Researcher: The target is a bacterial HicB-like antitoxin domain protein, and the binder is a 94-residue minibinder.

Target sequence: MDIYYAIFSPDDDGWSVRFPDALSVNTCGETVEKSLEMAVDALSAIMVLGRKGREYEAPRPYVEIRKEAKQGELIFPVLPSEKAMDEYRPKKRINVMIPVDLLERVNEYVKTQEGLDRSRFICGAVERVLG

Starting design: NNLYEPRWVRIVFEVDVEDERGKFRLKFIVFVYAPPRKKEEVLKKIKKFKRKVKKNFPYERVDLLGEDLKRFVRKELGEPELEIEVEVRVRRID

Co-folded model of the target and the binder:
């Protein structure tokens, strides 16, 4: 995942957030810290919930992005969050048949891994095969 | 990047509200089909809506906030046919 630079513009309510290289991504926050949290969330959402056409470009380096910032604006590097992207992914419940011995091995494995559950493990395995 | 050609513009925002039942975080995920040059005007109207909800949390209408936002933005922009979709997620935070 690539870093996108966000520009924070001050306003009466705090900050408005824009991404020069992802013009369809917009958010805001009442503080710099909240605005950064929202920037990560909004960028993560577009990586998952994209609609018609291309909604973002390849990211440019800081030295190019800073040319688009006005006096008083702030610039922050923003990386999409895997956790946020997972929360935005559409999901469906399905029924599958899995050999009991294989399922037991999965259950034992996920118990040993912090923050992992059966669904995330299975989805990860499928993604590794399908690319 | 043609600023005149319409495209889906996404605006994500949150507002924290409180009533006698507790504190809540409302997340709005907004999709607007409009030229990118109009996004600042749309965001301005959304911020106005955000201020209204923060001042007077309409908890009895929480399930209708998405429709309320769509109606508000269309009215404020004078564009009753504006393509706009809104998802609202509500989370207790106390």
């Amino acid at each position: 995942m690539d870093i996108y630079y966000a520009i924070f513009s001050p306003d009466d309510d705090g900050w408005s957030v824009r991404f020069p290289d992802a013009l369809s991504v917009n958010t805001c926050g009442e503080t710099v810290e909240k605005s950064l949290e929202m920037a990560v969330d909004a960028l993560s959402a577009i990586m998952v919930l994209g609609r018609k056409g291309r909604e973002y470009e390849a990211p440019r380096p800081y030295v190019e992005i800073r040319k688009e910032a006005k006096q008083g604006e702030l610039i922050f590097p923003v990386l999409p969050s895997e956790k946020a992207m997972d929360e935005y992914r559409p999901k469906k419940r399905i029924n599958v048949m899995i050999p009991v011995d294989l399922l037991e091995r999965v259950n034992e494995y996920v118990k040993t891994q912090e923050g992992l559950d059966r669904s995330r493990f299975i989805c990860g395995a499928v993604e590794r095969v399908l690319g | 990047n043609n600023l005149y050609e319409p495209r889906w513009v996404r605006i994500v925002f949150e507002v924290d509200v409180e009533d006698e039942r507790g504190k809540f975080r409302l997340k709005f995920i907004v999709f607007v089909y409009a030229p990118p040059r109009k996004k600042e005007e749309v965001l301005k109207k959304i911020k106005k809506f955000k201020r209204k909800v923060k001042k007077n949390f309409p908890y009895e209408r929480v399930d209708l906030l998405g429709e309320d936002l769509k109606r508000f933005v269309r009215k404020e922009l004078g564009e009753p046919e504006l393509e706009i979709e809104v998802e609202v997620r509500v989370r207790r935070i106390d």

How does the binder sit?

Modeller: Its first strand pairs with the target, Arg10 and Val12 making backbone hydrogen bonds to target Ser24, Asn26 and Thr27. Binder Glu14 and Lys27 form salt bridges with Lys34 and Asp41 on a target helix, while the binder's own helix reaches target Asp11 and Asp13. These structures and all the binding effects, however plausible, are computed rather than measured.

Researcher: The first trial is I29V. Binder Ile29, on the second strand, rests against target Tyr88.

Modeller: Predicted binding is unchanged. The shorter valine hardly reaches that tyrosine, suggesting the contact is dispensable. Substitutions carry forward only when they improve the prediction, so the starting design stays.

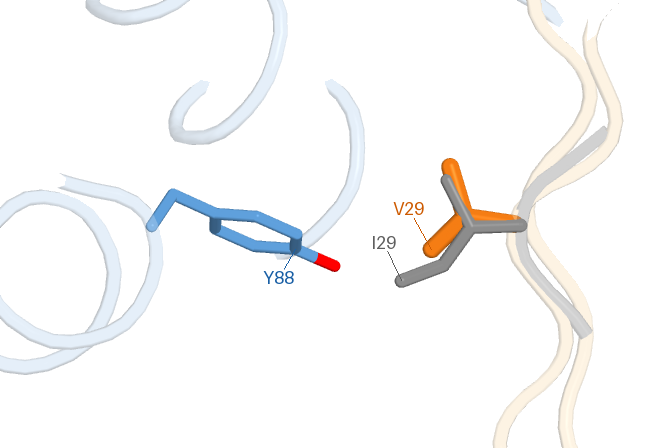
I29V beside target Tyr88, with the old side chain gray, the new one orange and target residues blue. The close-ups each come from a single predicted structure, whose polar contacts are dashed; the description keeps to bonds found in a majority of the models.

Researcher: What about K50M/K54S in the binder's helix? Lys50 grazes target Cys28 and Glu30, while binder Lys54 has no steady partner.

Modeller: The pair leaves predicted binding about the same. Neither new side chain settles against the target, so probably little is lost or gained.

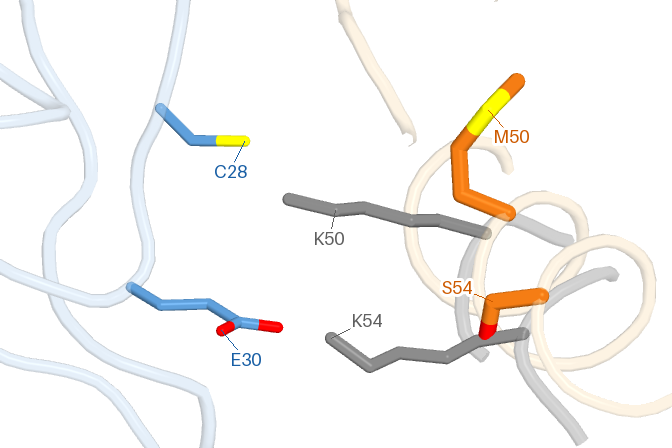
K50M/K54S with target Cys28 and Glu30.

Researcher: And F13Q/F31W/K50R? Binder Phe13 and Lys50 only brush the target, while the binder's Phe31 lies against target Leu49.

Modeller: This is predicted to bind far worse. No reliable pose emerges, so contacts cannot explain the loss or assign it to one substitution.

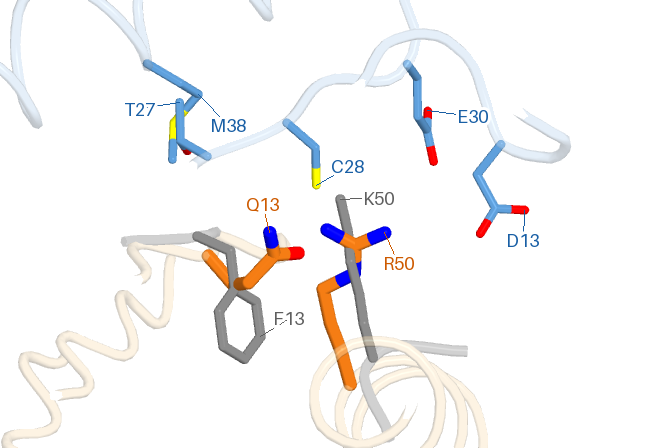
F13Q/K50R with target Thr27, Cys28, Glu30 and Met38.

Researcher: P36L changes a proline in the binder's helix that has no lasting target contact.

Modeller: It is predicted to strengthen binding greatly, giving the best design so far. The leucine meets target Leu23, and binder Phe31 and Leu43 gain contacts with target Lys52 and Asn26. Added hydrophobic packing is a likely reason, though removing proline may also help the helix.

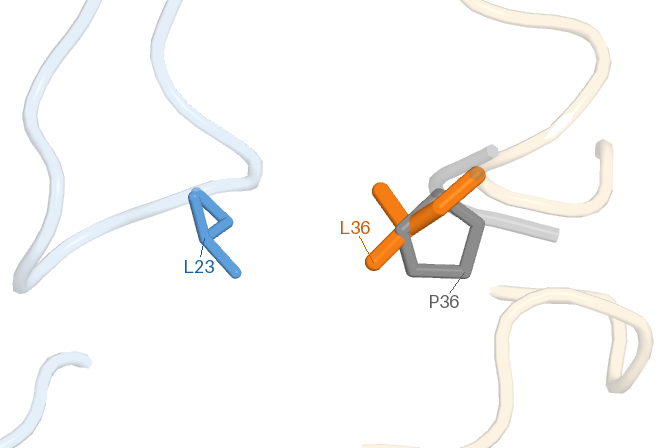
P36L beside target Leu23.

Researcher: On that design, what does V9L/K27L do? Binder Val9 skims target Ser24 and Asn26, and binder Lys27 pairs with target Asp41.

Modeller: Predicted binding is sharply reduced. Binder Leu9 rests on target Ser24, but the leucine at 27 cannot keep the salt bridge. That loss is a plausible cause, though it is not isolated.

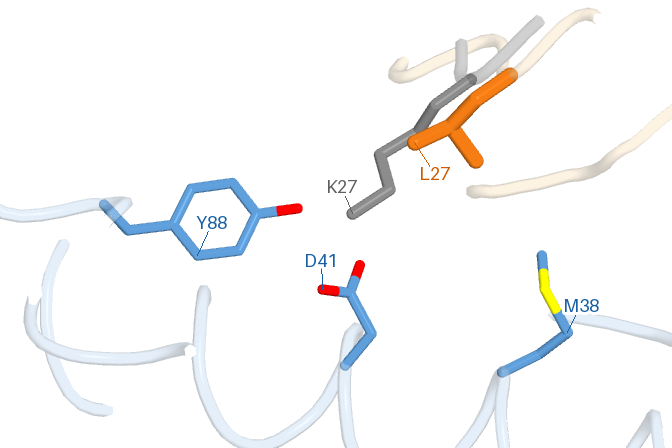
K27L with target Met38, Asp41 and Tyr88.

Researcher: Next is V12W/I29F/K39M. In order, the old side chains touch target Ala42, touch target Tyr88, and hydrogen-bond to target Leu23 and Asn26.

Modeller: Predicted binding holds level. The backbone pairing survives and both new rings meet target Tyr88, while the methionine makes no steady contact. Gains and losses may cancel.

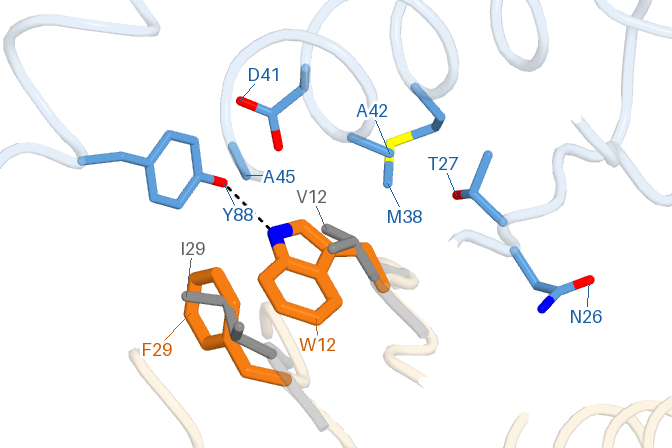
V12W/I29F near target Ala42, Ala45 and Tyr88.

Researcher: W8H/V9L/E14F alters the first strand. Binder Trp8 leans on target Lys52, binder Val9 skims target Ser24, and binder Glu14 contacts target Lys34 and Met38.

Modeller: The set is predicted to weaken binding greatly. The histidine makes only glancing contacts, the leucine meets target Ser24, and the phenylalanine keeps both neighbours without the salt bridge. Losing that charge pair may contribute.

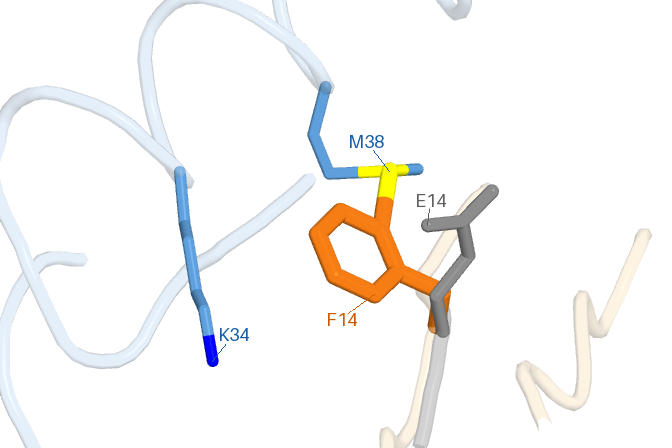
E14F with target Lys34 and Met38.

Researcher: How about I11S/K27W/R89Y? Binder Ile11 and Arg89 lightly touch target Asn26 and Tyr88 respectively, and binder Lys27 bridges to target Asp41.

Modeller: It is predicted to bind much worse. Tryptophan cannot form that salt bridge, but no dependable pose emerges, so the cause stays uncertain.

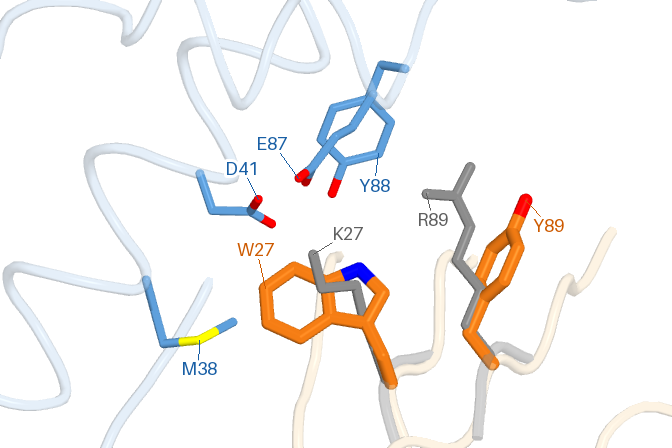
K27W/R89Y laid onto the earlier design's pose, with target Asp41, Glu87 and Tyr88.

Researcher: K39F replaces the binder helix lysine that hydrogen-bonds to target Asn26 and the backbone of target Leu23.

Modeller: Predicted binding is essentially unchanged. The ring lies against target Asn26 without either hydrogen bond, which suggests those bonds add little.

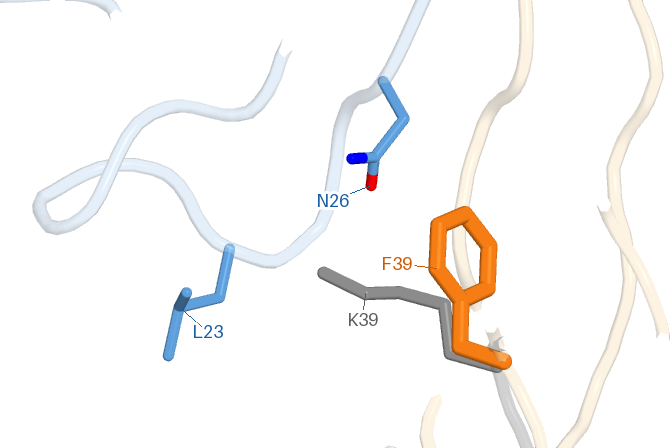
K39F with target Leu23 and Asn26.

Researcher: And V12L/F31Y? Binder Val12 sits on target Ala42, and binder Phe31 on target Lys52.

Modeller: Predicted binding is improved, and this becomes the best design so far. Both residues keep the same partners, so the contacts do not explain the gain. Leucine may fill the space beside the target helix better, but neither substitution is tested alone.

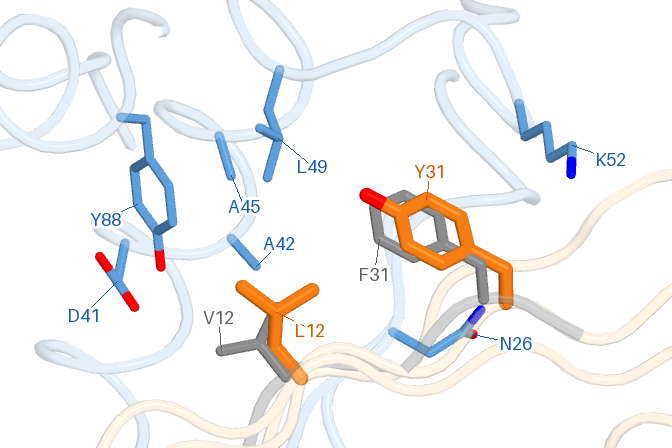
V12L/F31Y near target Asn26, Ala42 and Lys52.

Researcher: Then comes R7I/W8N/R10L. Binder Arg7 pairs with target Glu55, and binder Trp8 touches target Lys52. Binder Arg10 contacts target Ile46 and hydrogen-bonds to the backbone of target Ala45, Leu49 and Lys52.

Modeller: This is predicted to bind better, and all three carry forward. The isoleucine meets target Ser24, and the asparagine hydrogen-bonds to target Glu55. The leucine keeps the strand pairing while nestling against target Val25, Ala45 and Ile46. That nonpolar patch plausibly suits leucine better than arginine, although credit belongs to the set.

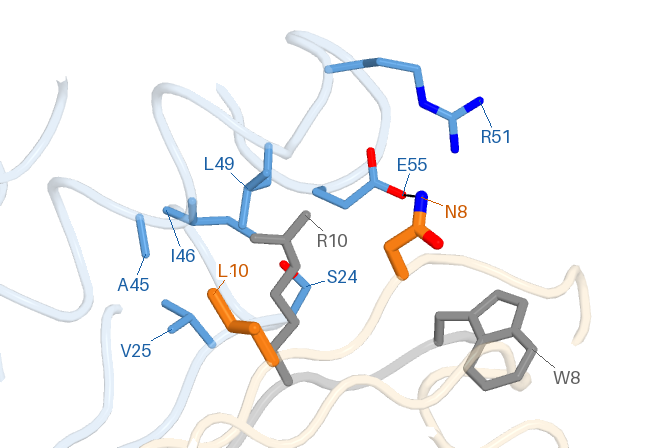
W8N/R10L with target Val25, Ala45, Ile46 and Glu55.

Researcher: What does N1P do? The binder's terminal Asn1 hydrogen-bonds to target Glu57.

Modeller: It makes no appreciable difference to predicted binding. Proline touches target Leu23 instead, perhaps an even trade.

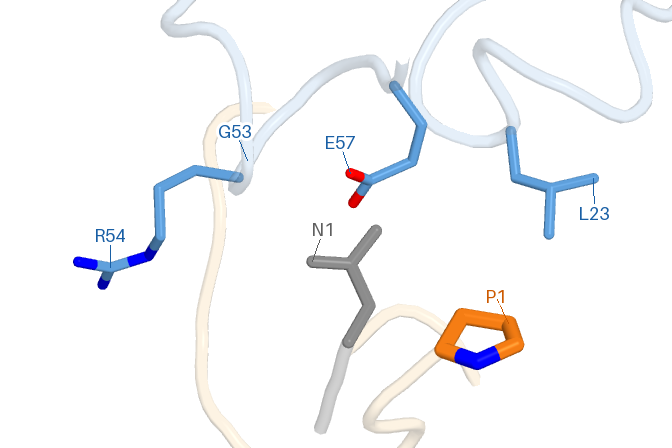
N1P near target Leu23 and Glu57.

Researcher: And N1L, replacing that same partner of target Glu57?

Modeller: Predicted binding is again unchanged. Leucine also rests on target Leu23, so the terminus seems to accept either polar or nonpolar contact.

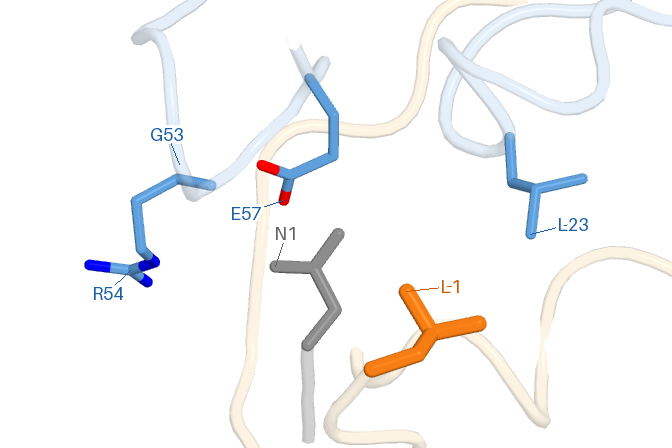
N1L near target Leu23 and Glu57.

Researcher: Next is F13Y/K27I/K50R. Binder Phe13 and Lys50 both graze target Cys28, and binder Lys27 pairs with target Asp41.

Modeller: Predicted binding is greatly reduced. The tyrosine settles on target Cys28 and the arginine finds no steady partner. The salt bridge disappears, as do the hydrogen bonds from binder Asn8 to target Glu55. Every variant lacking binder Lys27 so far fares badly, which implicates it without proof.

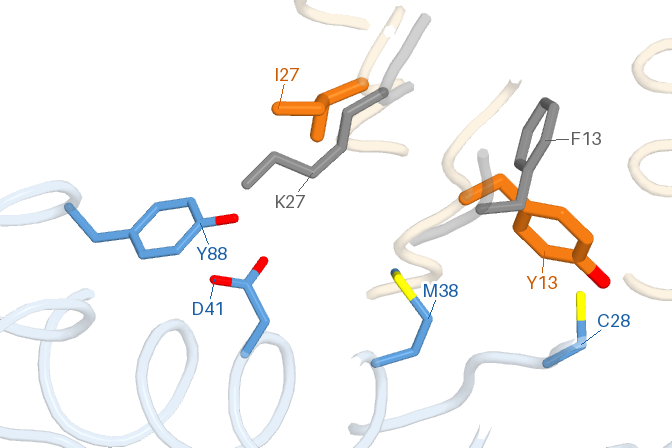
F13Y/K27I with target Cys28, Asp41 and Tyr88.

Researcher: What about I11T/E14W? Binder Ile11 brushes target Asn26, while binder Glu14 bridges to target Lys34 and touches target Met38.

Modeller: The pair is predicted to weaken binding severely. Threonine remains marginal, and tryptophan covers target Lys34, Glu37 and Met38. An aromatic ring again seems a poor replacement for the charge pair, though the threonine could also matter.

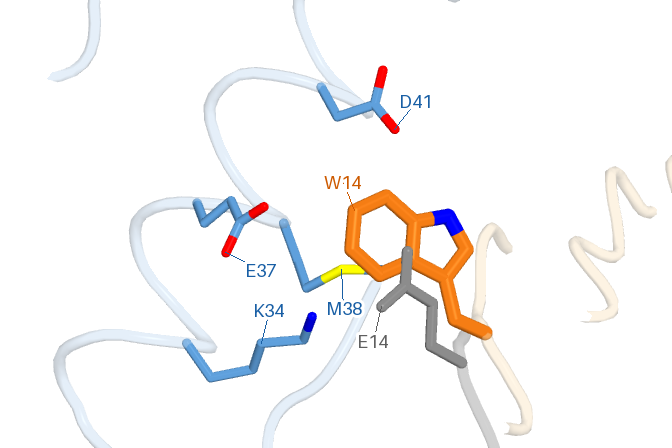
E14W with target Lys34, Glu37 and Met38.

Researcher: And E5D/N8W/L12F? Binder Glu5 skims target Arg54, binder Asn8 bonds to target Glu55, and binder Leu12 sits on target Asp41 and Ala42.

Modeller: This is predicted to bind worse. The aspartate has no steady contact, and the phenylalanine reaches target Ala42, Ala45 and Tyr88. The tryptophan leans on target Arg51, giving up the hydrogen bonds to target Glu55, which may account for some of the decline.

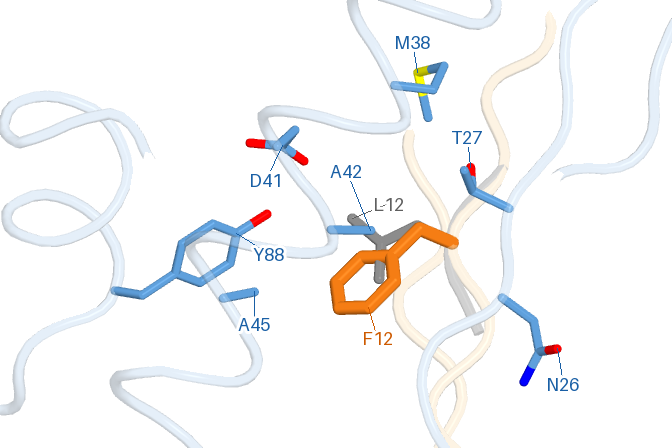
L12F with target Ala42, Ala45 and Tyr88.

Researcher: How does N1Y/I29W/R89I fare? Binder Asn1 bonds to target Glu57, while binder Ile29 and Arg89 scarcely reach target Tyr88.

Modeller: Predicted binding stays about the same. The tyrosine hydrogen-bonds to the backbone of target Asp21 and Leu23, the tryptophan bonds to target Tyr88, and the isoleucine has no steady partner. Binder Arg51 loses its salt bridge to target Asp13, possibly offsetting the additions.

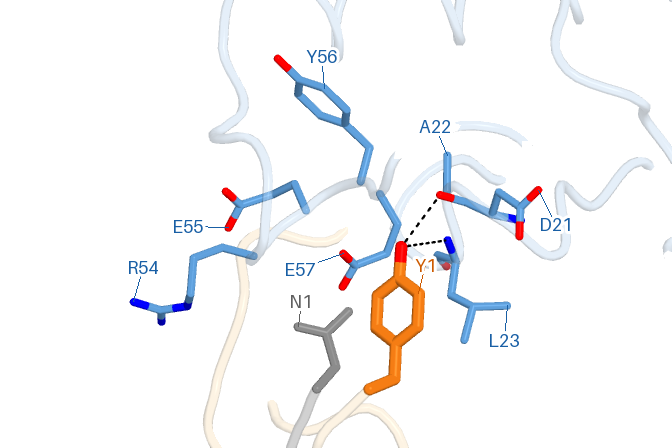
N1Y with target Asp21, Leu23 and Glu57.

Researcher: And V9L/L43Y? Binder Val9 grazes target Ser24, and Leu43 in the binder's helix touches target Asn26.

Modeller: There is no clear change in predicted binding. The leucine meets target Ser24, and the tyrosine hydrogen-bonds to target Ser16 and the backbone of target Thr27. Those bonds may merely repay the cost of displacing water.

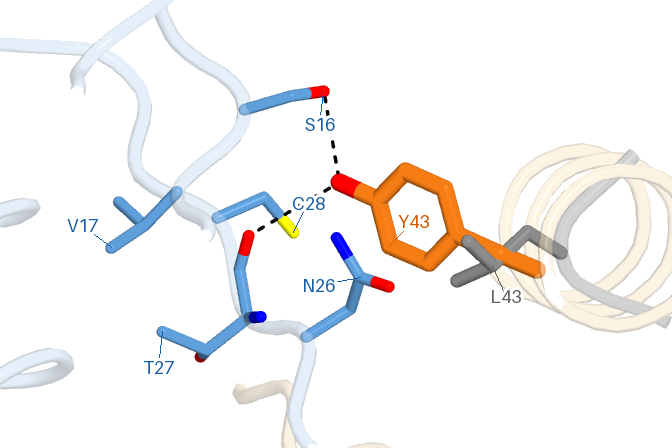
L43Y with target Ser16, Asn26 and Thr27.

Researcher: What about L12V/L43F? Binder Leu12 contacts target Asp41 and Ala42, and binder Leu43 contacts target Asn26.

Modeller: Predicted binding is comparable. Valine keeps the backbone bonds but loses the helix contacts, while phenylalanine spreads over target Ser16, Asn26 and Thr27. The two effects may balance.

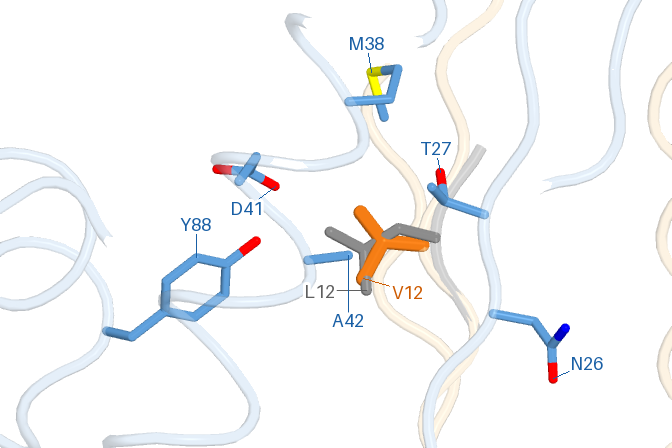
L12V with target Asn26, Asp41 and Ala42.

Researcher: Which design is best overall?

Modeller: The one carrying R7I/W8N/R10L/V12L/F31Y/P36L. It is predicted to bind far better than the start, and its interface is modelled with confidence.

Final design: NNLYEPINVLILFEVDVEDERGKFRLKFIVYVYAPLRKKEEVLKKIKKFKRKVKKNFPYERVDLLGEDLKRFVRKELGEPELEIEVEVRVRRID

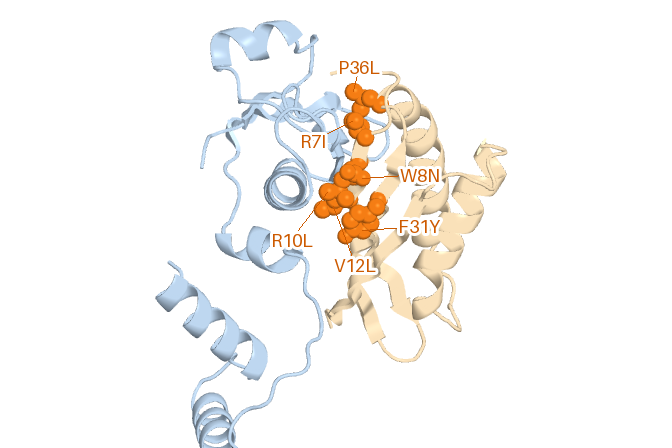
The final complex, with the target pale blue, the binder pale orange and side chains that differ from the start as orange spheres.

Researcher: What does this target want from a binder?

Modeller: The predictions favor a strand whose positions 10 and 12 pair with the backbone around target Ser24 and Asn26, with leucines facing the patch around target Val25, Ala42, Ala45 and Ile46. They favor binder Leu36 against target Leu23, the only gain traced to a single substitution. Binder Asn8, bonding to target Glu55, belongs to a favorable set, as do binder Ile7 and Tyr31.

They also favor keeping binder Glu14 opposite target Lys34 and binder Lys27 opposite target Asp41. Hydrophobic or aromatic replacements there are best avoided, since each accompanies a large predicted loss, though always alongside other substitutions. The same caution covers more polar residues at binder positions 11 and 13, and arginine at 50. Binder positions 1, 29, 39 and 43 tolerate varied side chains, but the larger rings tried there bring no predicted benefit.